Side chains at the interface of a minibinder and a bacterial HIT domain protein

We start with an 86-residue minibinder, modelled with its strands and neighboring loops lying against the loops and helices of its target, a bacterial HIT domain-containing protein.

Here is the target: MFTLNERLQADTRHVTDLDLCRVLLMDNALWPWLILVPMREDAVEIHRLDEADQSALMREIARASRVVERLFAPDKMNVGALGNMVPQLHVHVIGRTRGDPAWPGPVWGAGHARPYEPAEADALVKRLAEALRAGA

And here is the starting design: GYTEEDTKGMSDEEILRLLKERGVKIFGISKPDPKYVEDVVKFKHKEKIFYVSYNREKDKVYFSQKLSEDLRALLRQLVINVAKKQ

Here is the predicted structure of the unmutated complex.
């Protein structure tokens, strides 16, 4: 049975479920920041997924990246999996711009945070979900 | 067009009207909250979602997109007005 880690659940909003990944929106309005969580029990590392799931994960990362590019026009995508605090496998997909508060450094640990206003988050989640499902 | 000096002292209502005339739709505005030092305005322009943010400790404004001087001045003043409501 797949269960989302409590810390991931607390820090994010559910966007939609793809074939493999639950897609989450990080509750930080300073960046368009998605998190993809493979819906596999006990998944902790990419290389321990079977080859079909590794391929599906990469395709879904690419799909999420294209959606962020289309909606937000970032200068770069940042993609990473950092499991030291939350061991459950999760992949960050973040739109970056040359004018963002942490540029050119990573956003992890940068100390910049601002939660979404609820109505803003609701509208954004709807738009992201529609865009993510449109190629299914 | 508008410079930073021209927008100084403009009300939120006037700024929002001028932005709408220029094809900018506000997508979200931070509410005052002393727990956070950054405030953000998200906006839609030419079918994309962008933002302007202000860090009151560093006194620095960040834009997620290059914009005309008019839009930069208006959005800069708007996010600063939001931050001053603390």

Every structure and every verdict on binding comes from computation, and none from measurement.

The binder's second strand runs through the middle of the site. Its Glu38 and Val40 rest against target Leu30, its Asp39 forms a salt bridge with target Arg114, and its Lys42 and Lys44 reach toward the target helix bearing Glu120 and Arg127. On the third strand, binder Lys48 and Ile49 hydrogen-bond to the backbone of target Arg70 and Leu71. Each step mutates the best design so far and is compared with it, and only improvements are carried forward.

We first assess K31R+K48W+Y51Q, and the variant is predicted to bind far less strongly than the start. Beforehand, binder Lys31 bonds through its backbone to target Arg114 and Glu117, while binder Lys48 and Tyr51 bond to the backbone of target Arg70 and Leu30, respectively. The variant cannot be placed reliably on the target, so we cannot say which mutation does the damage.

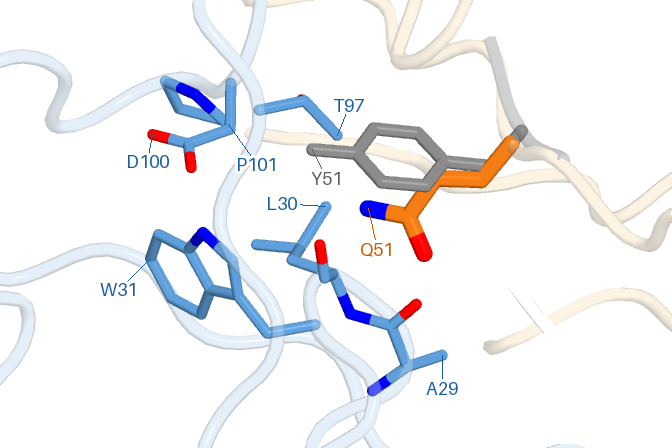
Y51Q laid onto the earlier pose, with the old side chain gray, the new one orange, and target residues including Leu30 and Trp31 blue. Here and below, any dashes link polar atoms that lie close in one sampled model; the text goes by what most predictions agree on, which may be fewer bonds.

Against the starting design, E38Y is predicted to make a far better binder. On the second strand, tyrosine keeps the glutamate's contacts with target Leu30, His112 and Arg114, gives up a hydrogen bond to target Ala113, and reaches target Pro101. Nearby, binder Tyr51 loses its bond to target Leu30 and settles against target Pro32. An aromatic ring probably suits this patch of leucine, proline and histidine better than a charged group does. We carry E38Y forward.

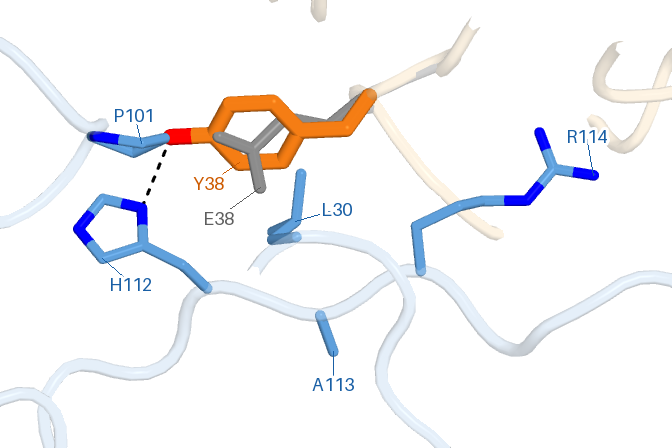
E38Y among target Leu30, Pro101, His112 and Arg114.

D33Y is expected to render the binder far less potent than the best design so far. Binder Asp33 sits in a loop and only grazes target Arg114, yet with tyrosine there, no dependable model of the complex emerges. So faint a contact does not explain so large a loss.

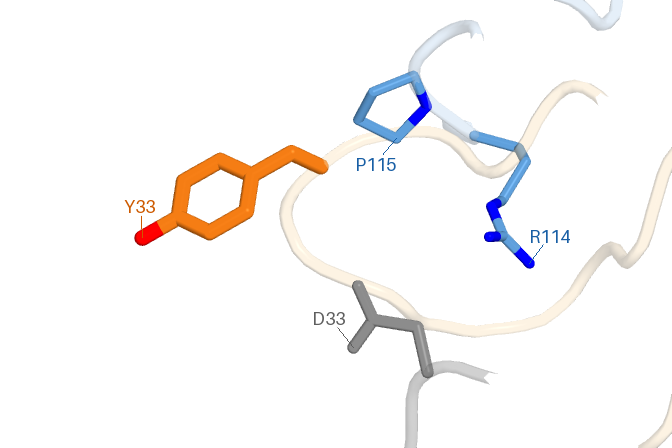
D33Y laid onto the earlier pose beside target Arg114 and Pro115.

A quick look at Y38I+I49V+Y62I: it seems to hurt predicted binding badly. All three mutations shrink binder side chains that lie against the target: Tyr38 on target Leu30, Pro101 and His112, Ile49 on target Phe72, and Tyr62 on target Asp100 and Pro101. Lost packing is a plausible cause, but the variant's placement is uncertain and we cannot divide the blame.

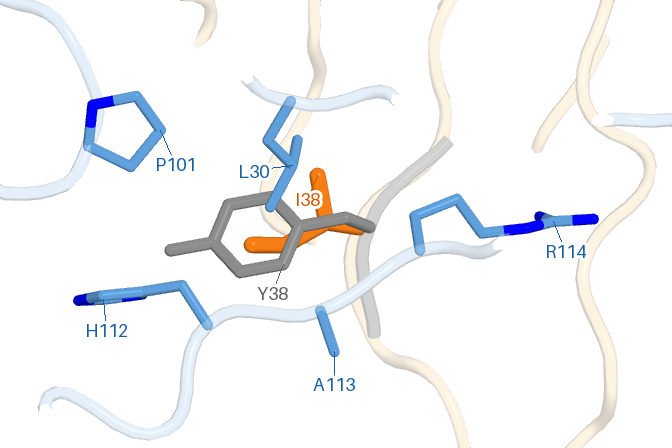
Y38I laid onto the earlier pose among target Leu30, Pro101 and His112.

Note that D33S is expected to weaken the complex. Serine, like aspartate, only brushes target Arg114. Since both a small and a large replacement fare worse, bulk alone is an unlikely reason. The aspartate may help shape the binder's loop, or its negative charge may attract the arginine from a distance.

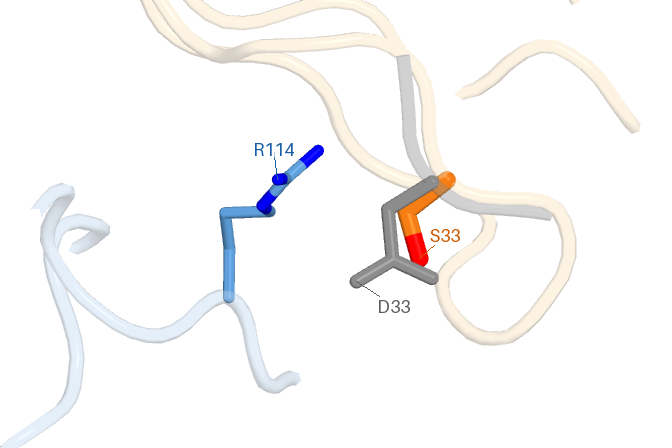
D33S beside target Arg114.

When we assess S53E, the variant is predicted to bind far less strongly than the best design so far. Binder Ser53, on the third strand, is just within reach of target Leu30 and Pro101. We have no trustworthy structure with glutamate, but a longer, charged side chain would plausibly crowd this nonpolar patch and be costly to strip of water.

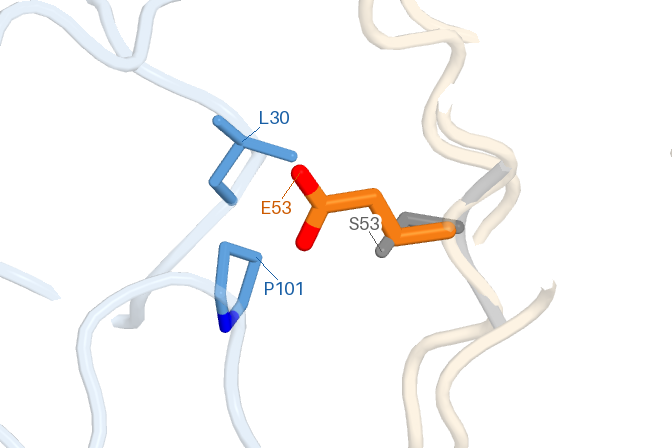
S53E laid onto the earlier pose near target Leu30 and Pro101.

Against the best design so far, Y51I is predicted to give a better binder. On the third strand, the tyrosine leans on target Pro32, whereas isoleucine only skims the target loop from Ala29 to Pro32. Elsewhere, binder Lys42 trades packing on target Ala29 and Tyr116 for a salt bridge with target Glu120, and binder Tyr62 regains contact with target Gly99. Perhaps the compact side chain lets its neighbors settle more comfortably. We keep Y51I alongside E38Y.

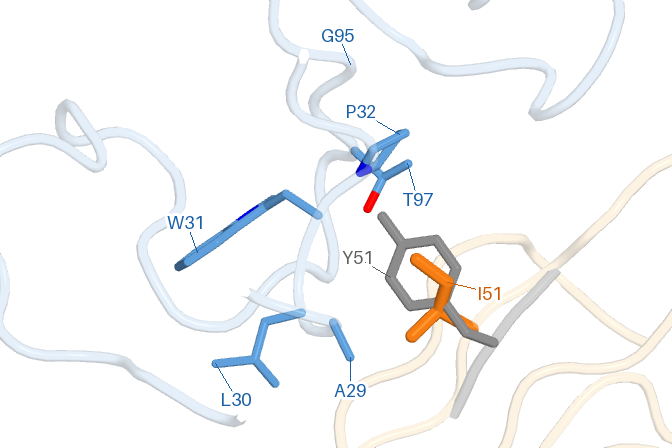
Y51I beside target Ala29, Leu30, Trp31 and Pro32.

K42T is expected to leave the binder about equally potent. The lysine's salt bridge with target Glu120 and its bond to the backbone of target Ala29 give way to a hydrogen bond from threonine to that same glutamate, while binder Ile51 comes to rest on target Trp31. Gains and losses appear to cancel, and we do not adopt the variant.

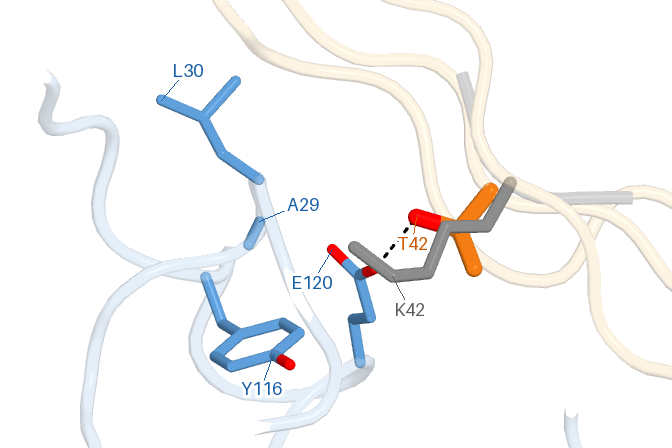
K42T near target Ala29, Tyr116 and Glu120.

A quick look at Y38L: predicted binding suffers greatly. Leucine still touches target Leu30 and His112, but it falls short of target Pro101, and the hydrogen bonds to target His112 and Arg114 are gone. Being hydrophobic is apparently not enough here, and the tyrosine's reach and polar tip may both matter.

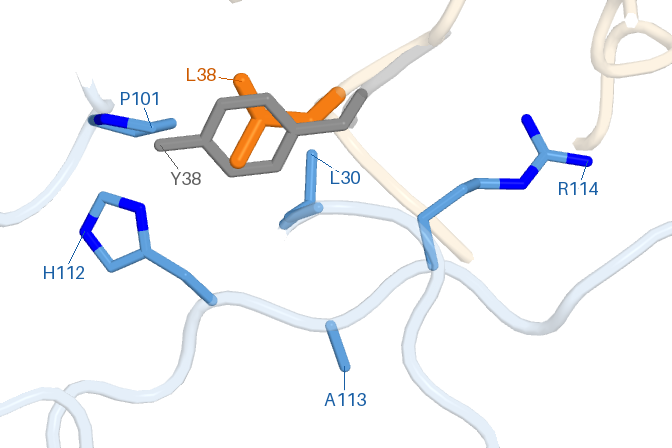
Y38L among target Leu30, Pro101, His112 and Arg114.

Note that I29L+D33G+Y36G is expected to weaken the complex severely. Binder positions 29 and 33 stay at the margins of the interface, but removing the ring of binder Tyr36 ends its packing along target Ala113, Arg114 and Pro115. That arginine also loses its bonds to binder Tyr38 and Asp39. The glycines may loosen the binder's loop, although the three effects cannot be separated.

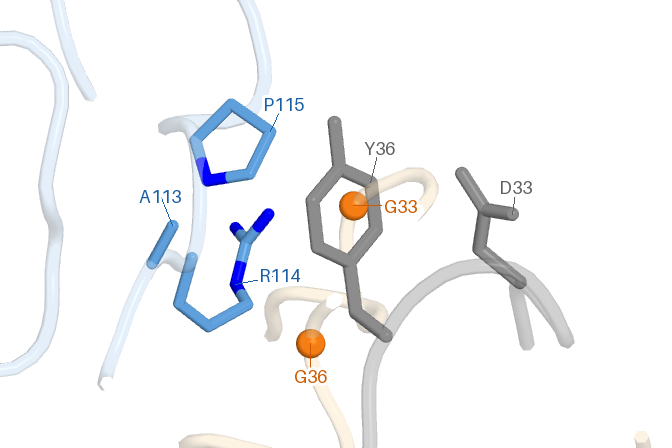
Y36G and D33G beside target Ala113, Arg114 and Pro115.

We next assess F27I+F63Q+E69K, and its modelled binding is about as strong as that of the best design so far. On the binder's first strand, Phe27 spreads over target Glu120, Ala123, Leu124 and Arg127, whereas isoleucine hardly reaches that helix. Binder position 63 stays peripheral, and position 69 makes no lasting contact. New contacts from binder Lys42 and Ile51 may make up for the missing ring. We set the variant aside.

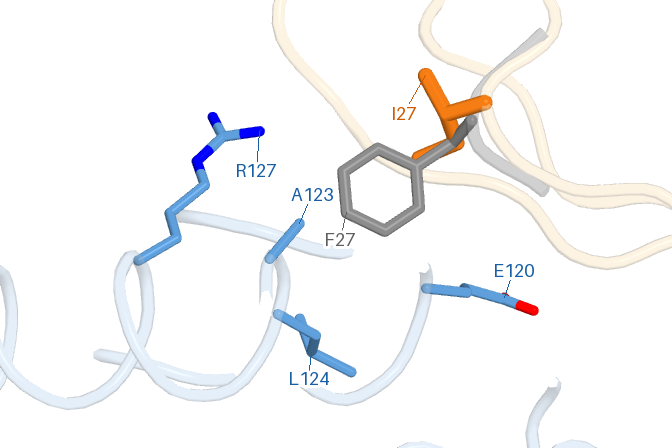
F27I facing target Glu120, Ala123, Leu124 and Arg127.

Against the best design so far, K31Q is predicted to leave binding essentially unchanged. Either side chain in this binder loop lies against target Glu117. The hydrogen bonds to target Arg114 and Glu117 come from the binder's backbone, which probably explains the tolerance.

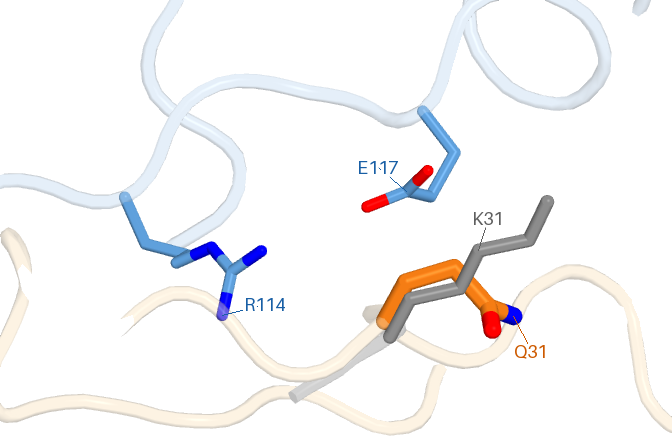
K31Q beside target Arg114 and Glu117.

Y62W is expected to render the binder less potent. On the fourth strand, tyrosine covers target Gly99 and Pro101. Tryptophan extends to target Thr97 and Asp100 and bonds to the glycine's backbone, while binder Phe27 loses touch with target Arg127. The larger ring may shift how the binder sits, but the contacts do not readily explain the decline.

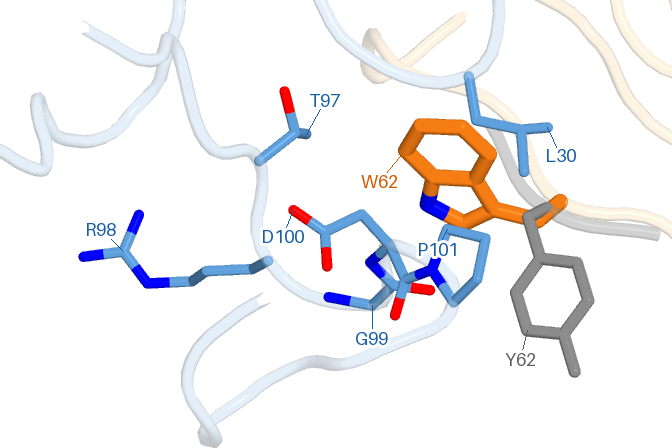
Y62W against target Thr97, Gly99, Asp100 and Pro101.

A quick look at F27I+K42T+K44E: it seems to help predicted binding. Binder Ile27 keeps only target Leu124 from the phenylalanine's broad footprint, and binder Thr42 hydrogen-bonds to target Glu120 in place of the salt bridge. At binder position 44, a lysine close to the likewise positive target Arg127 becomes a glutamate that pairs with it. Turning repulsion into attraction is a tempting explanation, since the other two mutations appeared in neutral variants, but K44E is not tested alone. We carry all three forward.

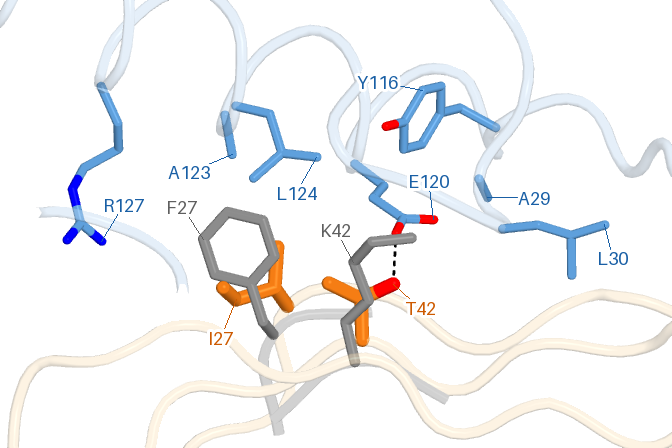
F27I and K42T near target Ala29, Glu120, Leu124 and Arg127.

Note that T42I is expected to leave the complex about as stable as before. Isoleucine exchanges the hydrogen bond to target Glu120 for packing against that residue and target Tyr116, and the backbone of binder Ile29 bonds to the glutamate instead. Polar and nonpolar contacts seem to serve similarly here, and the threonine stays.

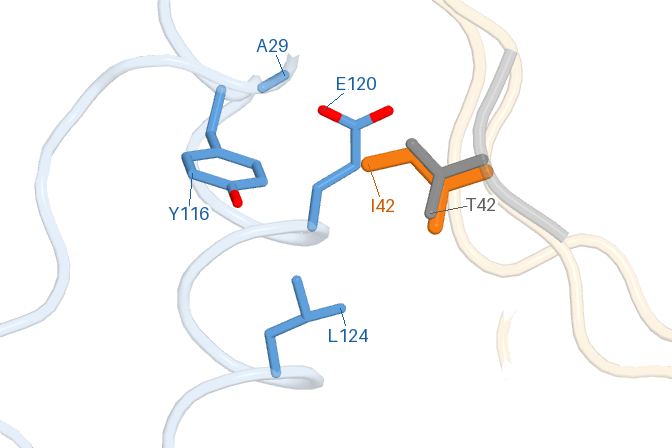
T42I near target Tyr116, Glu120 and Leu124.

When we assess I15V, the variant is computed to bind about as strongly as the best design so far. This position lies in the binder's first helix, where neither side chain has a lasting contact with the target, so trimming it presumably goes unfelt at the interface.

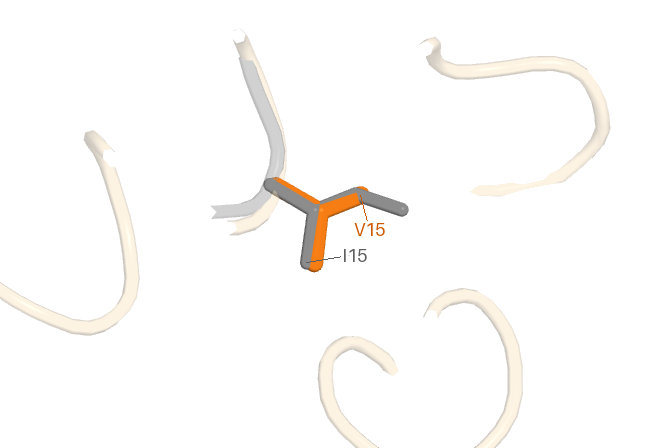
I15V, with no target residue close enough to be drawn.

Against the best design so far, K66H is predicted to give much the same binder. From its loop, binder Lys66 only flanks target Ala73, Pro74 and Asp75, and histidine makes no steady contact at all. There was apparently little to lose.

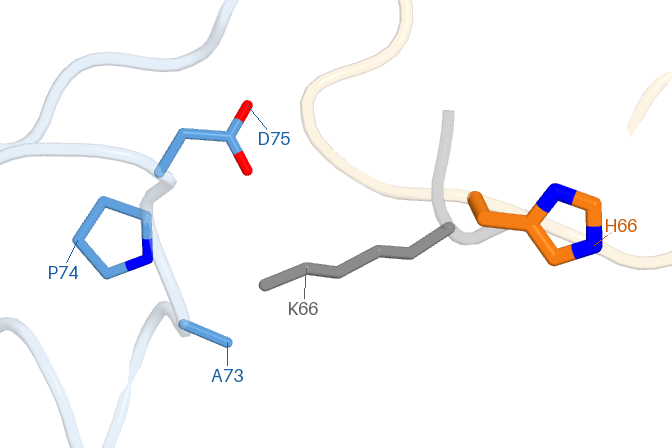
K66H near target Ala73, Pro74 and Asp75.

K31E is expected to leave the binder about equally potent. Despite the reversed charge, the residue still lies against target Glu117 and keeps its backbone bonds to that glutamate and target Arg114. As with glutamine, the backbone seems to do the work.

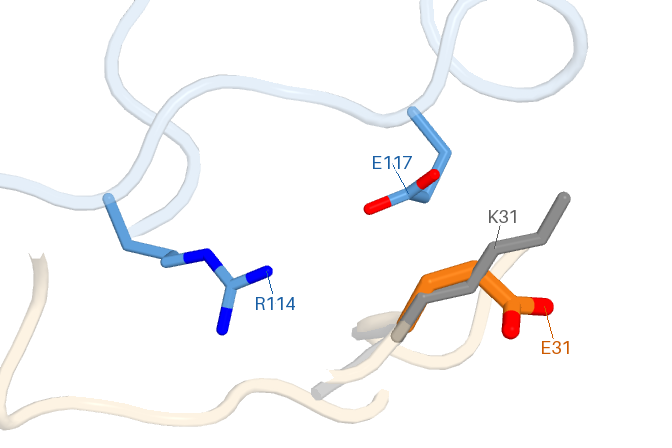
K31E beside target Arg114 and Glu117.

The best design overall is F27I+E38Y+K42T+K44E+Y51I, which has a confidently modelled interface and is predicted to bind far better than the start.

Its sequence is: GYTEEDTKGMSDEEILRLLKERGVKIIGISKPDPKYVYDVVTFEHKEKIFIVSYNREKDKVYFSQKLSEDLRALLRQLVINVAKKQ

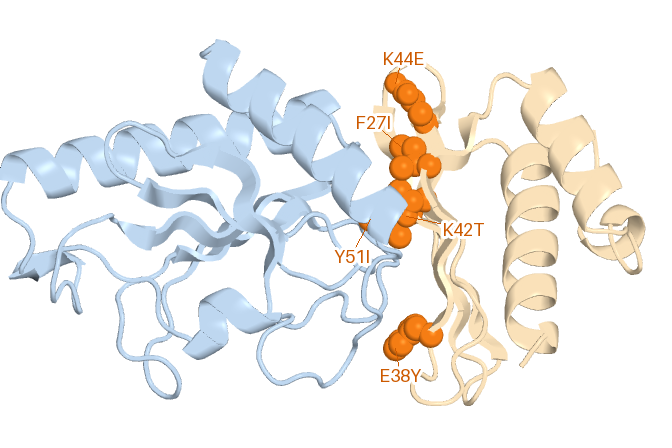
The whole final complex, with the target pale blue, the binder pale orange, and the side chains that differ from the start as orange spheres.

So what does this target want? The predictions favor, above all, a tyrosine at binder position 38, spanning target Leu30, Pro101 and His112. Around it, they favor a compact hydrophobic residue at binder position 51, a small serine over glutamate at 53, and tyrosine over tryptophan at 62. The best model holds target Arg114 with binder Tyr36, Asp39 and Val40, keeps binder Asp33 nearby, and rests binder Ile49 on target Phe72. Along the target helix, the favored set is binder Ile27, Thr42 and Glu44, with the acid facing target Arg127.

Binder positions 15, 31, 42 and 66 tolerate the single mutations tried. The predictions argue against shrinking binder Tyr38, replacing binder Asp33, or putting an acid beside target Leu30 and Pro101, and, less directly, against glycines in the binder loop that carries Tyr36. They also caution that a larger side chain can touch more of the target and still make a poorer design.